The starting design is a nanobody, modelled with all three CDRs and part of its framework against a thioredoxin from Clostridium. The structures here are computed, not measured, and every verdict on binding is a prediction drawn from a modelled interface.

Target sequence: MVKDIFDSNFKEEVLECDKPVVVEFFATWCPHCKALAPVLEKVSEETEGVKFVRMDIDQNLESVRRFNIESTPTLIIFENGEIVDANIGFLPRRQLVDFIQANI

Starting design: QVQLVESGGGLVQAGGSLRLSCAASGFTFTIINMYWYRQAPGKEREWVAAISVRYGKPRYADSVKGRFTISRDNAKNTVYLQMNSLKPEDTAVYYCNVNAVDSSGRLYQYWGQGTQVTVSA

In silico complex, binder last:
């Protein structure tokens, strides 16, 4: 399950989480984001010990500015409140799984 | 002042090997990953291999898995791509791509100029 989060709860949901957190920055108008959504949801159901969240860039300007998000989709993996890795752009399922597995 | 310098490209016969290097310099930000991409004539740029700095785990596109090996020299911010069992289909310009974060967590992406690899039949 990929949970929608916001600037107001980012610290609690991501930075203070005891598990690795995969954060997708997305836009509702972005074709690549629409294509990624079902893939990310499926992967979230198959991946144990990892929290999956997403942030709409049009509703979360503080985080967009904070992390310098310049395109969507952008995936950032956090662990213990720190950025571990990031991927800018669309990933097909196999590459998405590999990206996550390489960073947990 | 940030520089990515690729080297090691060239002409090689099918079945041969090449080793590409990408030296990253001038970074004051923390490098979090390094990628190799390639672009063949008339095709879109495609992802080939990647390595995460934190865990050092490599990832590969299906078309090169088992033939190519990405590795990193931790001391020098240099990433290598060892390319074995080369095929004419591997002919492309190979690009180094590096992602980094500053102290505030801002993401930055950098690209090299590319190095030509040509594999003759």
């Amino acid at each position: 399950m990929v949970k929608d989060i916001f600037d107001s709860n980012f610290k609690e949901e991501v930075l203070e989480c005891d598990k690795p957190v995969v954060v997708e920055f997305f836009a509702t108008w972005c074709p690549h984001c629409k294509a990624l959504a079902p893939v990310l949801e499926k992967v979230s159901e198959e991946t144990e010990g990892v929290k999956f969240v997403r942030m709409d860039i049009d509703q979360n300007l503080e985080s967009v500015r904070r992390f310098n998000i310049e395109s969507t989709p952008t995936l950032i993996i956090f662990e213990n409140g720190e950025i571990v890795d990031a991927n800018i752009g669309f990933l097909p399922r196999r590459q998405l799984v590999d990206f996550i597995q390489a960073n947990i | 002042q940030v520089q990515l310098v690729e080297s090691g490209g060239g002409l090689v016969q099918a079945g041969g090997s090449l080793r590409l290097s990408c030296a990253a310099s001038g970074f004051t930000f923390t490098i979090i990953n390094m990628y190799w991409y390639r672009q063949a004539p008339g095709k879109e740029r495609e992802w080939v291999a990647a390595i995460s700095v934190r865990y050092g785990k490599p990832r590969y596109a299906d078309s090169v898995k088992g033939r190519f090996t990405i590795s990193r020299d931790n001391a020098k911010n240099t990433v290598y791509l060892q390319m074995n069992s080369l095929k004419p289909e591997d002919t492309a310009v190979y690009y180094c791509n590096v992602n980094a974060v500053d102290s505030s967590g801002r993401l930055y992406q950098y690209w090299g100029q590319g190095t030509q690899v040509t594999v003759s039949a």

Numbering runs sequentially along each chain, not by an antibody scheme. The site centres on the target's strand from Ile83 to Ile88, where the binder's Asn33 hydrogen-bonds to Asp85 and the Ala86 backbone, and its Tyr35 to Asn87. On one side, CDR2 meets the target's Glu79, Glu82 and C-terminal helix. On the other, CDR3 lies along target residues 65 to 68. Each round is compared with the baseline, the best design so far.

With N33H + R106L, the predicted association deteriorates sharply. No reliable pose emerges, so the new contacts are unknown. The changes replace CDR1's Asn33, which bonds to the central strand, and CDR3's Arg106, which bonds to the target's Arg65 backbone. Histidine may fit poorly against the strand, but the two effects cannot be separated.

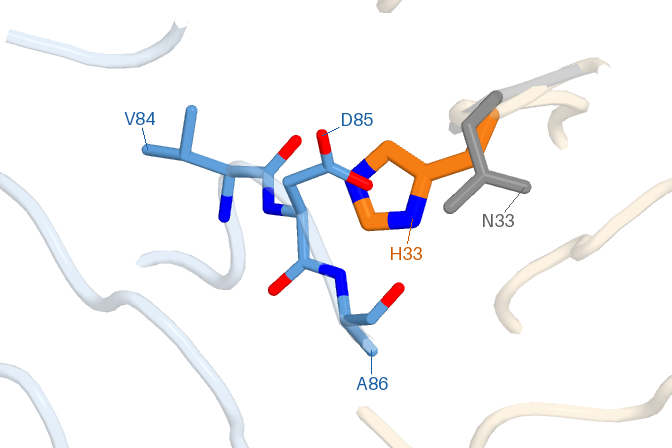
N33H laid onto the baseline pose near target Val84, Asp85 and Ala86, with the old side chain gray, the new one orange and target residues blue. Only one of the repeated predictions is pictured each time, with dashes for its possible hydrogen bonds; the discussion ignores those that don't recur across predictions.

As for I32L + S52R + Y55H + G105I, the binder ends up with far weaker predicted binding. In CDR2, Arg52 gives up serine's bond to the target's Asn103 for one to that residue's backbone and a salt bridge with Glu79, while His55 keeps none of tyrosine's contacts. Leu32 only grazes the strand, and Ile105 rests on the target's Phe67 and Ile83. The whole pose shifts, costing bonds to Ala86 and Asn87, perhaps to make room for the long arginine.

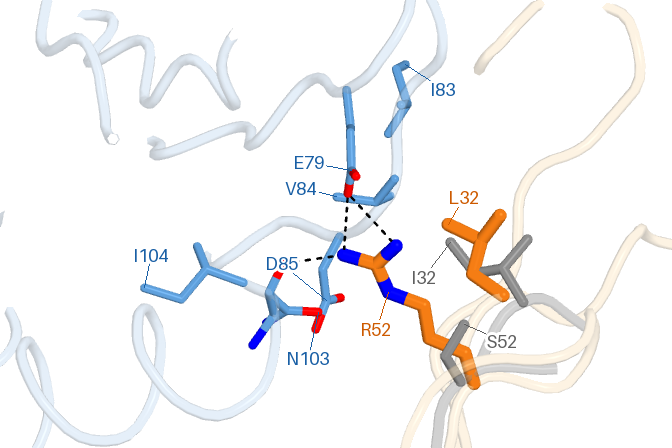
S52R and I32L near target Glu79, Asp85 and Asn103, with the old binder laid onto the new pose.

Assessed as a set, N33Q + G105F + R106G + Q109E is predicted to fall far below the baseline. Gln33 touches the target's Asp85 but makes neither of asparagine's hydrogen bonds, and the binder's Tyr35 loses Asn87. In CDR3, Phe105 covers the target's Arg66, Phe67 and Ile83, Gly106 bonds backbone to backbone with Arg66, and Glu109 stays on Ile88. The added packing may not repay the lost polar contacts.

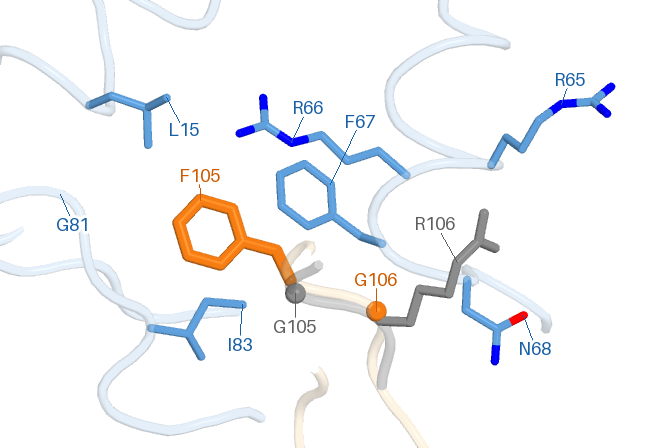
G105F and R106G beside target Arg66, Phe67, Asn68 and Ile83.

With I32F + R54P + R59Q + V101L, the modelled association is much poorer, and no pose can be trusted. The arginines supplied salt bridges, Arg54 to the target's Glu79 and Glu82, and Arg59 to Asp85. Removing both charges beside an acidic surface is a plausible cause, though proline's rigidity or the extra bulk against the strand at binder positions 32 and 101 could also contribute.

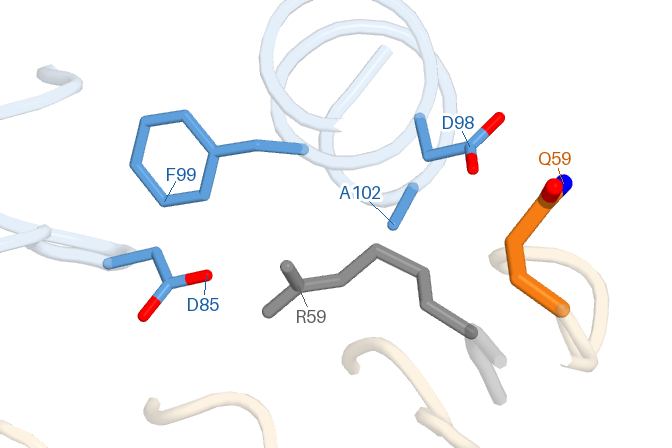
R59Q near target Asp85, Asp98, Phe99 and Ala102.

As for I32V + Y55R + K57F + N99R, expected binding ends up far worse. Arg55 turns tyrosine's hydrogen bond with the target's Glu79 into a salt bridge, Phe57 sits on Ala102 as lysine did, and Arg99 reaches Ile88. However, the shorter Val32 loosens its contact with Asp85, and the binder's Asn33 loses the Ala86 backbone. A weaker hold on the strand may outweigh the new charge pair.

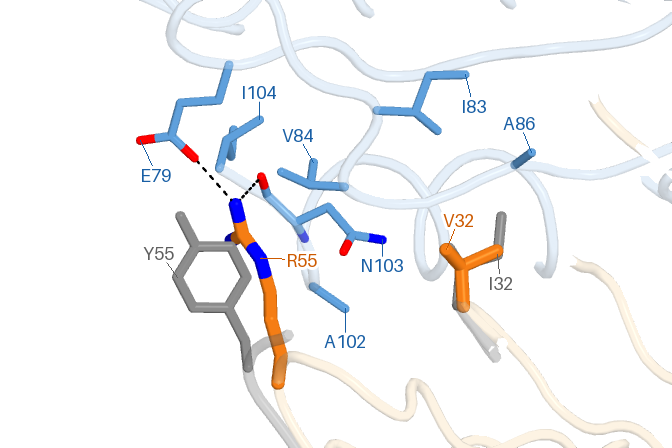
Y55R and I32V near target Glu79, Val84, Ala86 and Asn103.

Assessed together, I32L + R106G outperforms the baseline in prediction. Leu32 now lies on the target's Ile83 as well as Asp85. Gly106 trades arginine's contacts for a main-chain bond with Arg66, and the binder's Tyr108 takes over the contact with Asn68. Its Ser52 also gains a bond to Asp85. Both changes appeared earlier in losing sets, so a set's result need not describe each member. Both are carried forward.

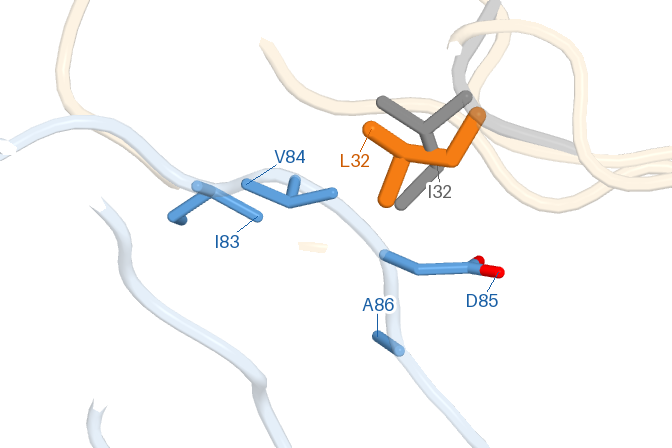
I32L against target Ile83, Val84, Asp85 and Ala86.

With Y55L + R59K + S104T + L107Y, predicted association drops steeply and no dependable pose remains. Leucine cannot make Tyr55's bond to the target's Glu79, and lysine keeps Arg59's charge without its broad, flat tip. Tyrosine may be too large where Leu107 meets the target's Ala86. Ser104 had little contact to lose. Which change matters is unresolved.

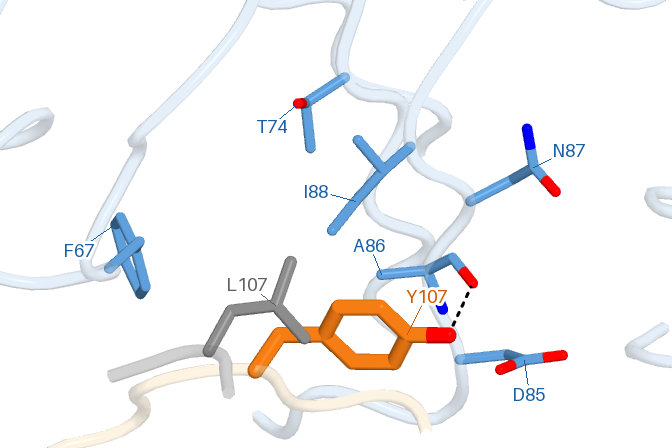
L107Y near target Phe67, Thr74, Ala86 and Ile88.

As for N33S + S52A + S104G + L107I, the binder ends up with better predicted binding. Ser33 keeps the bond to the target's Asp85, while the binder's Asn99 takes over the one to the Ala86 backbone. Ala52 exchanges its Asp85 bond for contact with Ala102, and Gly104 stays peripheral. Ile107 preserves the backbone bonds to Phe67 and Asn68 and adds contact with Ile83. Some contacts go, including binder Tyr35 with target Asn87, but smaller side chains may let the surfaces settle together. All four changes enter the baseline.

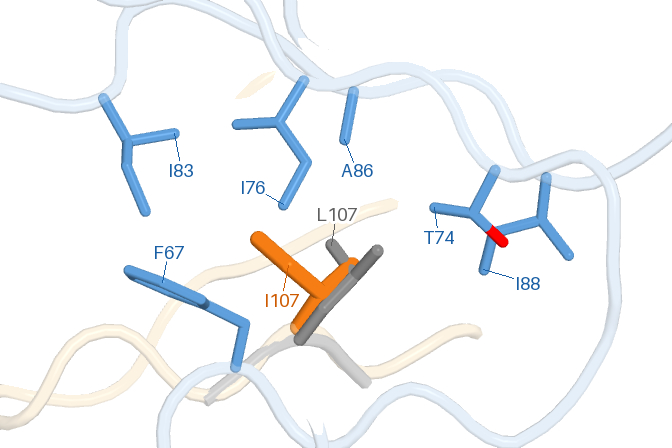
L107I among target Phe67, Ile76, Ile83 and Ala86.

Assessed in combination, R54S + R59I + N99D + I107M is predicted to underperform badly, with no credible pose. It removes the CDR2 arginines facing the target's Glu79 and Asp98, and puts an acid at binder position 99, near the strand carrying Asp85. That charge shift probably suits this site poorly, though flexible methionine could also pack less neatly than Ile107.

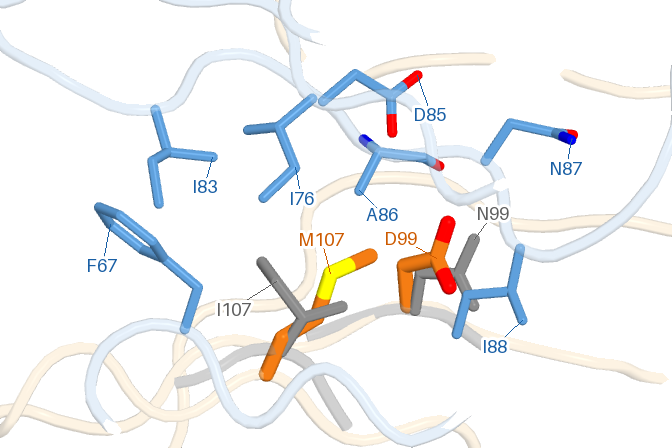
I107M and N99D laid onto the baseline pose near target Phe67, Asp85, Ala86 and Ile88.

With R54Y + G105N, the modelled association seems to deteriorate. Tyr54 keeps the contact with the target's Val84 but forfeits the salt bridges to Glu79 and Glu82. Asn105 presses on Phe67 and Ile83, which glycine only brushed. Either the lost charge or a polar group on that hydrophobic patch could explain the decline.

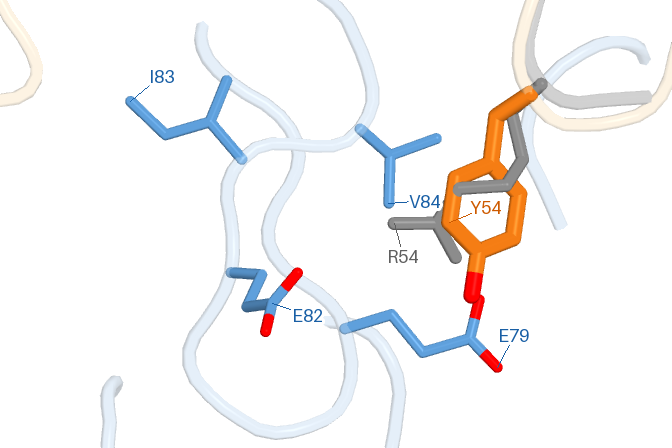
R54Y near target Glu79, Glu82 and Val84.

As for R59V + G105L, predicted binding ends up much worse. Val59 still touches the target's Asp98 and Ala102 but no longer reaches Phe99, and the binder's Arg54 loses its bridge to Glu79. Leu105 adds packing on Phe67 and Ile83, yet even a hydrophobic side chain there does not rescue the pair.

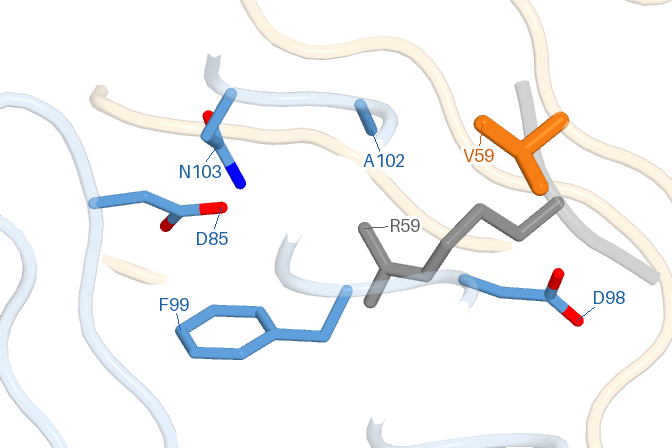
R59V facing target Asp98, Phe99 and Ala102.

Assessed as a pair, F29Q + N99Y is predicted to outperform the baseline. CDR1 position 29 makes no lasting target contact with either residue. In CDR3, Tyr99 replaces asparagine's bond to the target's Ala86 backbone with one to the Ile88 backbone, and lies across Ala86, Asn87 and Ile88. That broader cover is the likelier source of the gain, although it is not tested alone. Both changes are kept.

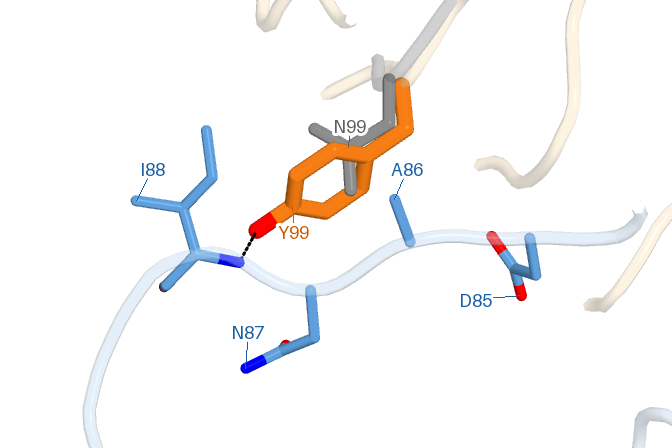
N99Y along target Ala86, Asn87 and Ile88.

With S33D + Y55F + G105F + G106P, the computed association weakens greatly. Asp33 bonds to the target's Asn103 but puts a negative charge next to Asp85, serine's former partner. Phe55 retains the packing on Asn103 and Ile104 without the hydroxyl that bonded to Glu79. Phe105 leans on Arg66, while Pro106, lacking a backbone NH, loses glycine's bond to that residue. Each of these losses could contribute.

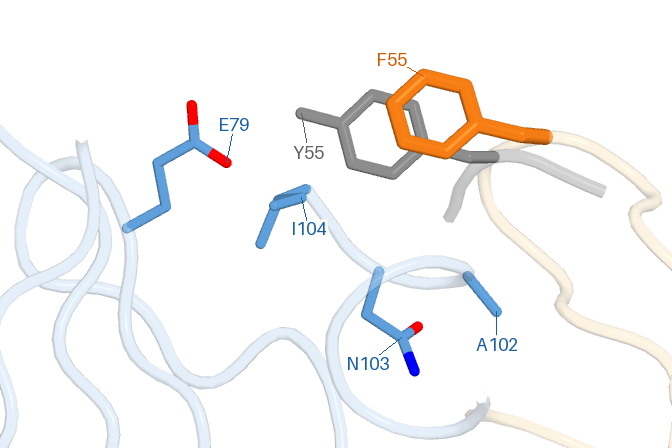
Y55F near target Glu79, Asn103 and Ile104.

As for Y99E + Q109T, the binder ends up with weaker expected binding. Glu99 still touches the target's Ile88 but gives up tyrosine's backbone bond and its cover of Ala86 and Asn87. Thr109 skims Ile88 much as glutamine did, which points to position 99 as the probable cause.

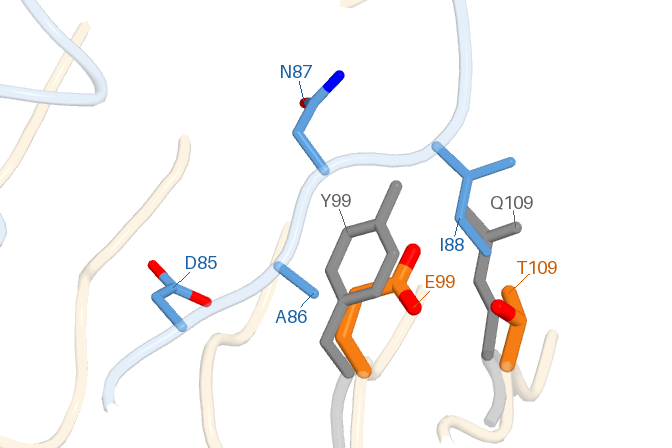
Y99E and Q109T beside target Ala86, Asn87 and Ile88.

Assessed together, Y55A + V101P is predicted to trail the baseline by a wide margin. Ala55 loses the bond to the target's Glu79 and the packing on Asn103 and Ile104, leaving faint contact with Ala102. Val101 had only grazed Ile83, so the missing tyrosine is the clearer loss, though proline may also disturb CDR3.

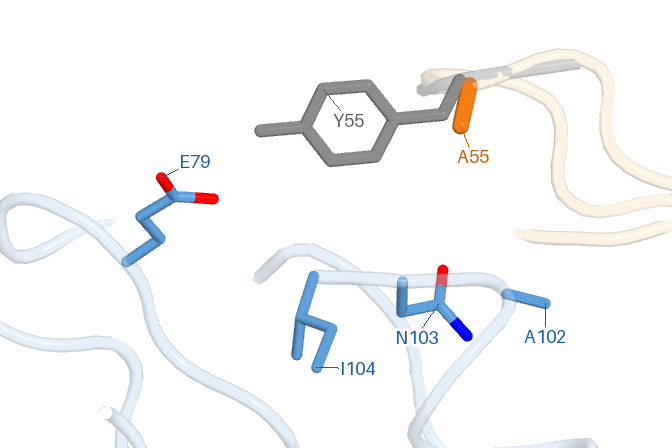
Y55A near target Glu79, Ala102, Asn103 and Ile104.

With G105F + I107Y, the predicted association falls away sharply. Phe105 gains packing on the target's Arg66, Phe67 and Ile83. Tyr107 touches Ala86 and Ile88 but loses isoleucine's backbone bonds to Phe67 and Asn68 and its contacts with Ile76 and Ile83. The binder's Tyr99 also leaves Ile88, and its Tyr108 leaves Asn68. The two rings seem to push CDR3 out of its seat.

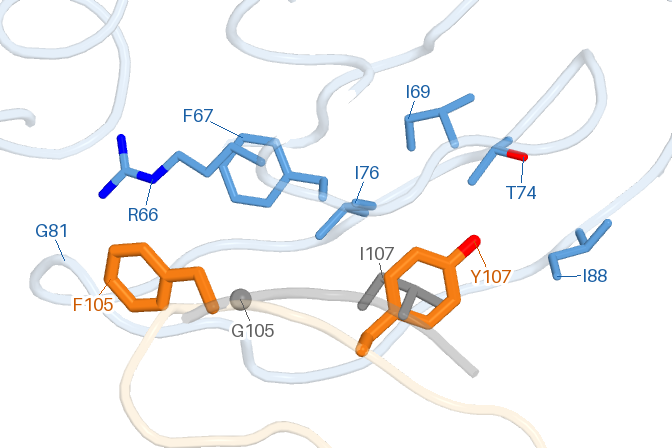
I107Y and G105F near target Arg66, Phe67, Ile76 and Ile88.

As for R59Y + G106H, the binder is predicted to bind about as well as before. Tyr59 covers the target's Asp98, Phe99 and Ala102 just as arginine did, suggesting that reach can serve here without charge. His106 swaps the Arg66 backbone bond for packing on Asn68. The binder's Ile107 and Tyr108 lose their hold on Asn68, while its Tyr99 gains a bond to Asn87. The baseline stands.

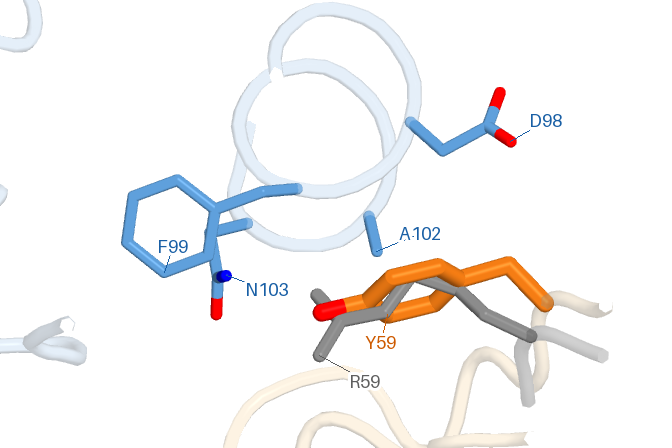
R59Y against target Asp98, Phe99 and Ala102.

The best design carries F29Q + I32L + N33S + S52A + N99Y + S104G + R106G + L107I. Its modelled interface is confident, and its predicted binding is far better than the start's.

Final design: QVQLVESGGGLVQAGGSLRLSCAASGFTQTILSMYWYRQAPGKEREWVAAIAVRYGKPRYADSVKGRFTISRDNAKNTVYLQMNSLKPEDTAVYYCNVYAVDSGGGIYQYWGQGTQVTVSA

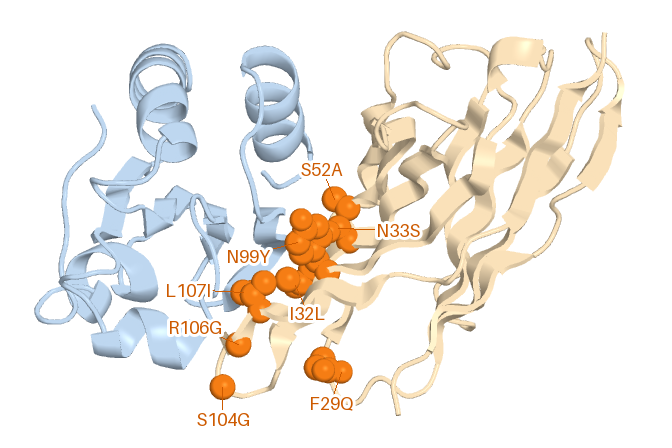
The final complex, with the target pale blue, the binder pale orange and the side chains that differ from the start as orange spheres.

The predictions favor a binder that follows the target's central strand closely: leucine at 32 on Ile83 and Asp85, a small neutral hydrogen-bonding residue at 33 for Asp85, and tyrosine at 99 across Ala86 to Ile88. In CDR3 they favor a compact aliphatic residue at 107, with its backbone bonded to the target's Phe67 and Asn68, preceded by glycines, although 106 appears to allow some variation. In CDR2 they favor a small residue at 52, Arg54 and Tyr55 for the target's Glu79, and a long or aromatic side chain at 59 that spans the helix to Phe99. The framework's Trp47 and Asp62 keep their contacts with the target's Gln95 and Arg94.

Most of this evidence comes from combined changes. With that caveat, the predictions argue against acids at binder positions 33 and 99, short side chains at 59, tyrosine at 107, and replacing Arg54 or Tyr55. They also argue for leaving Gly105 alone, since every variant that enlarges it does worse despite the added contact.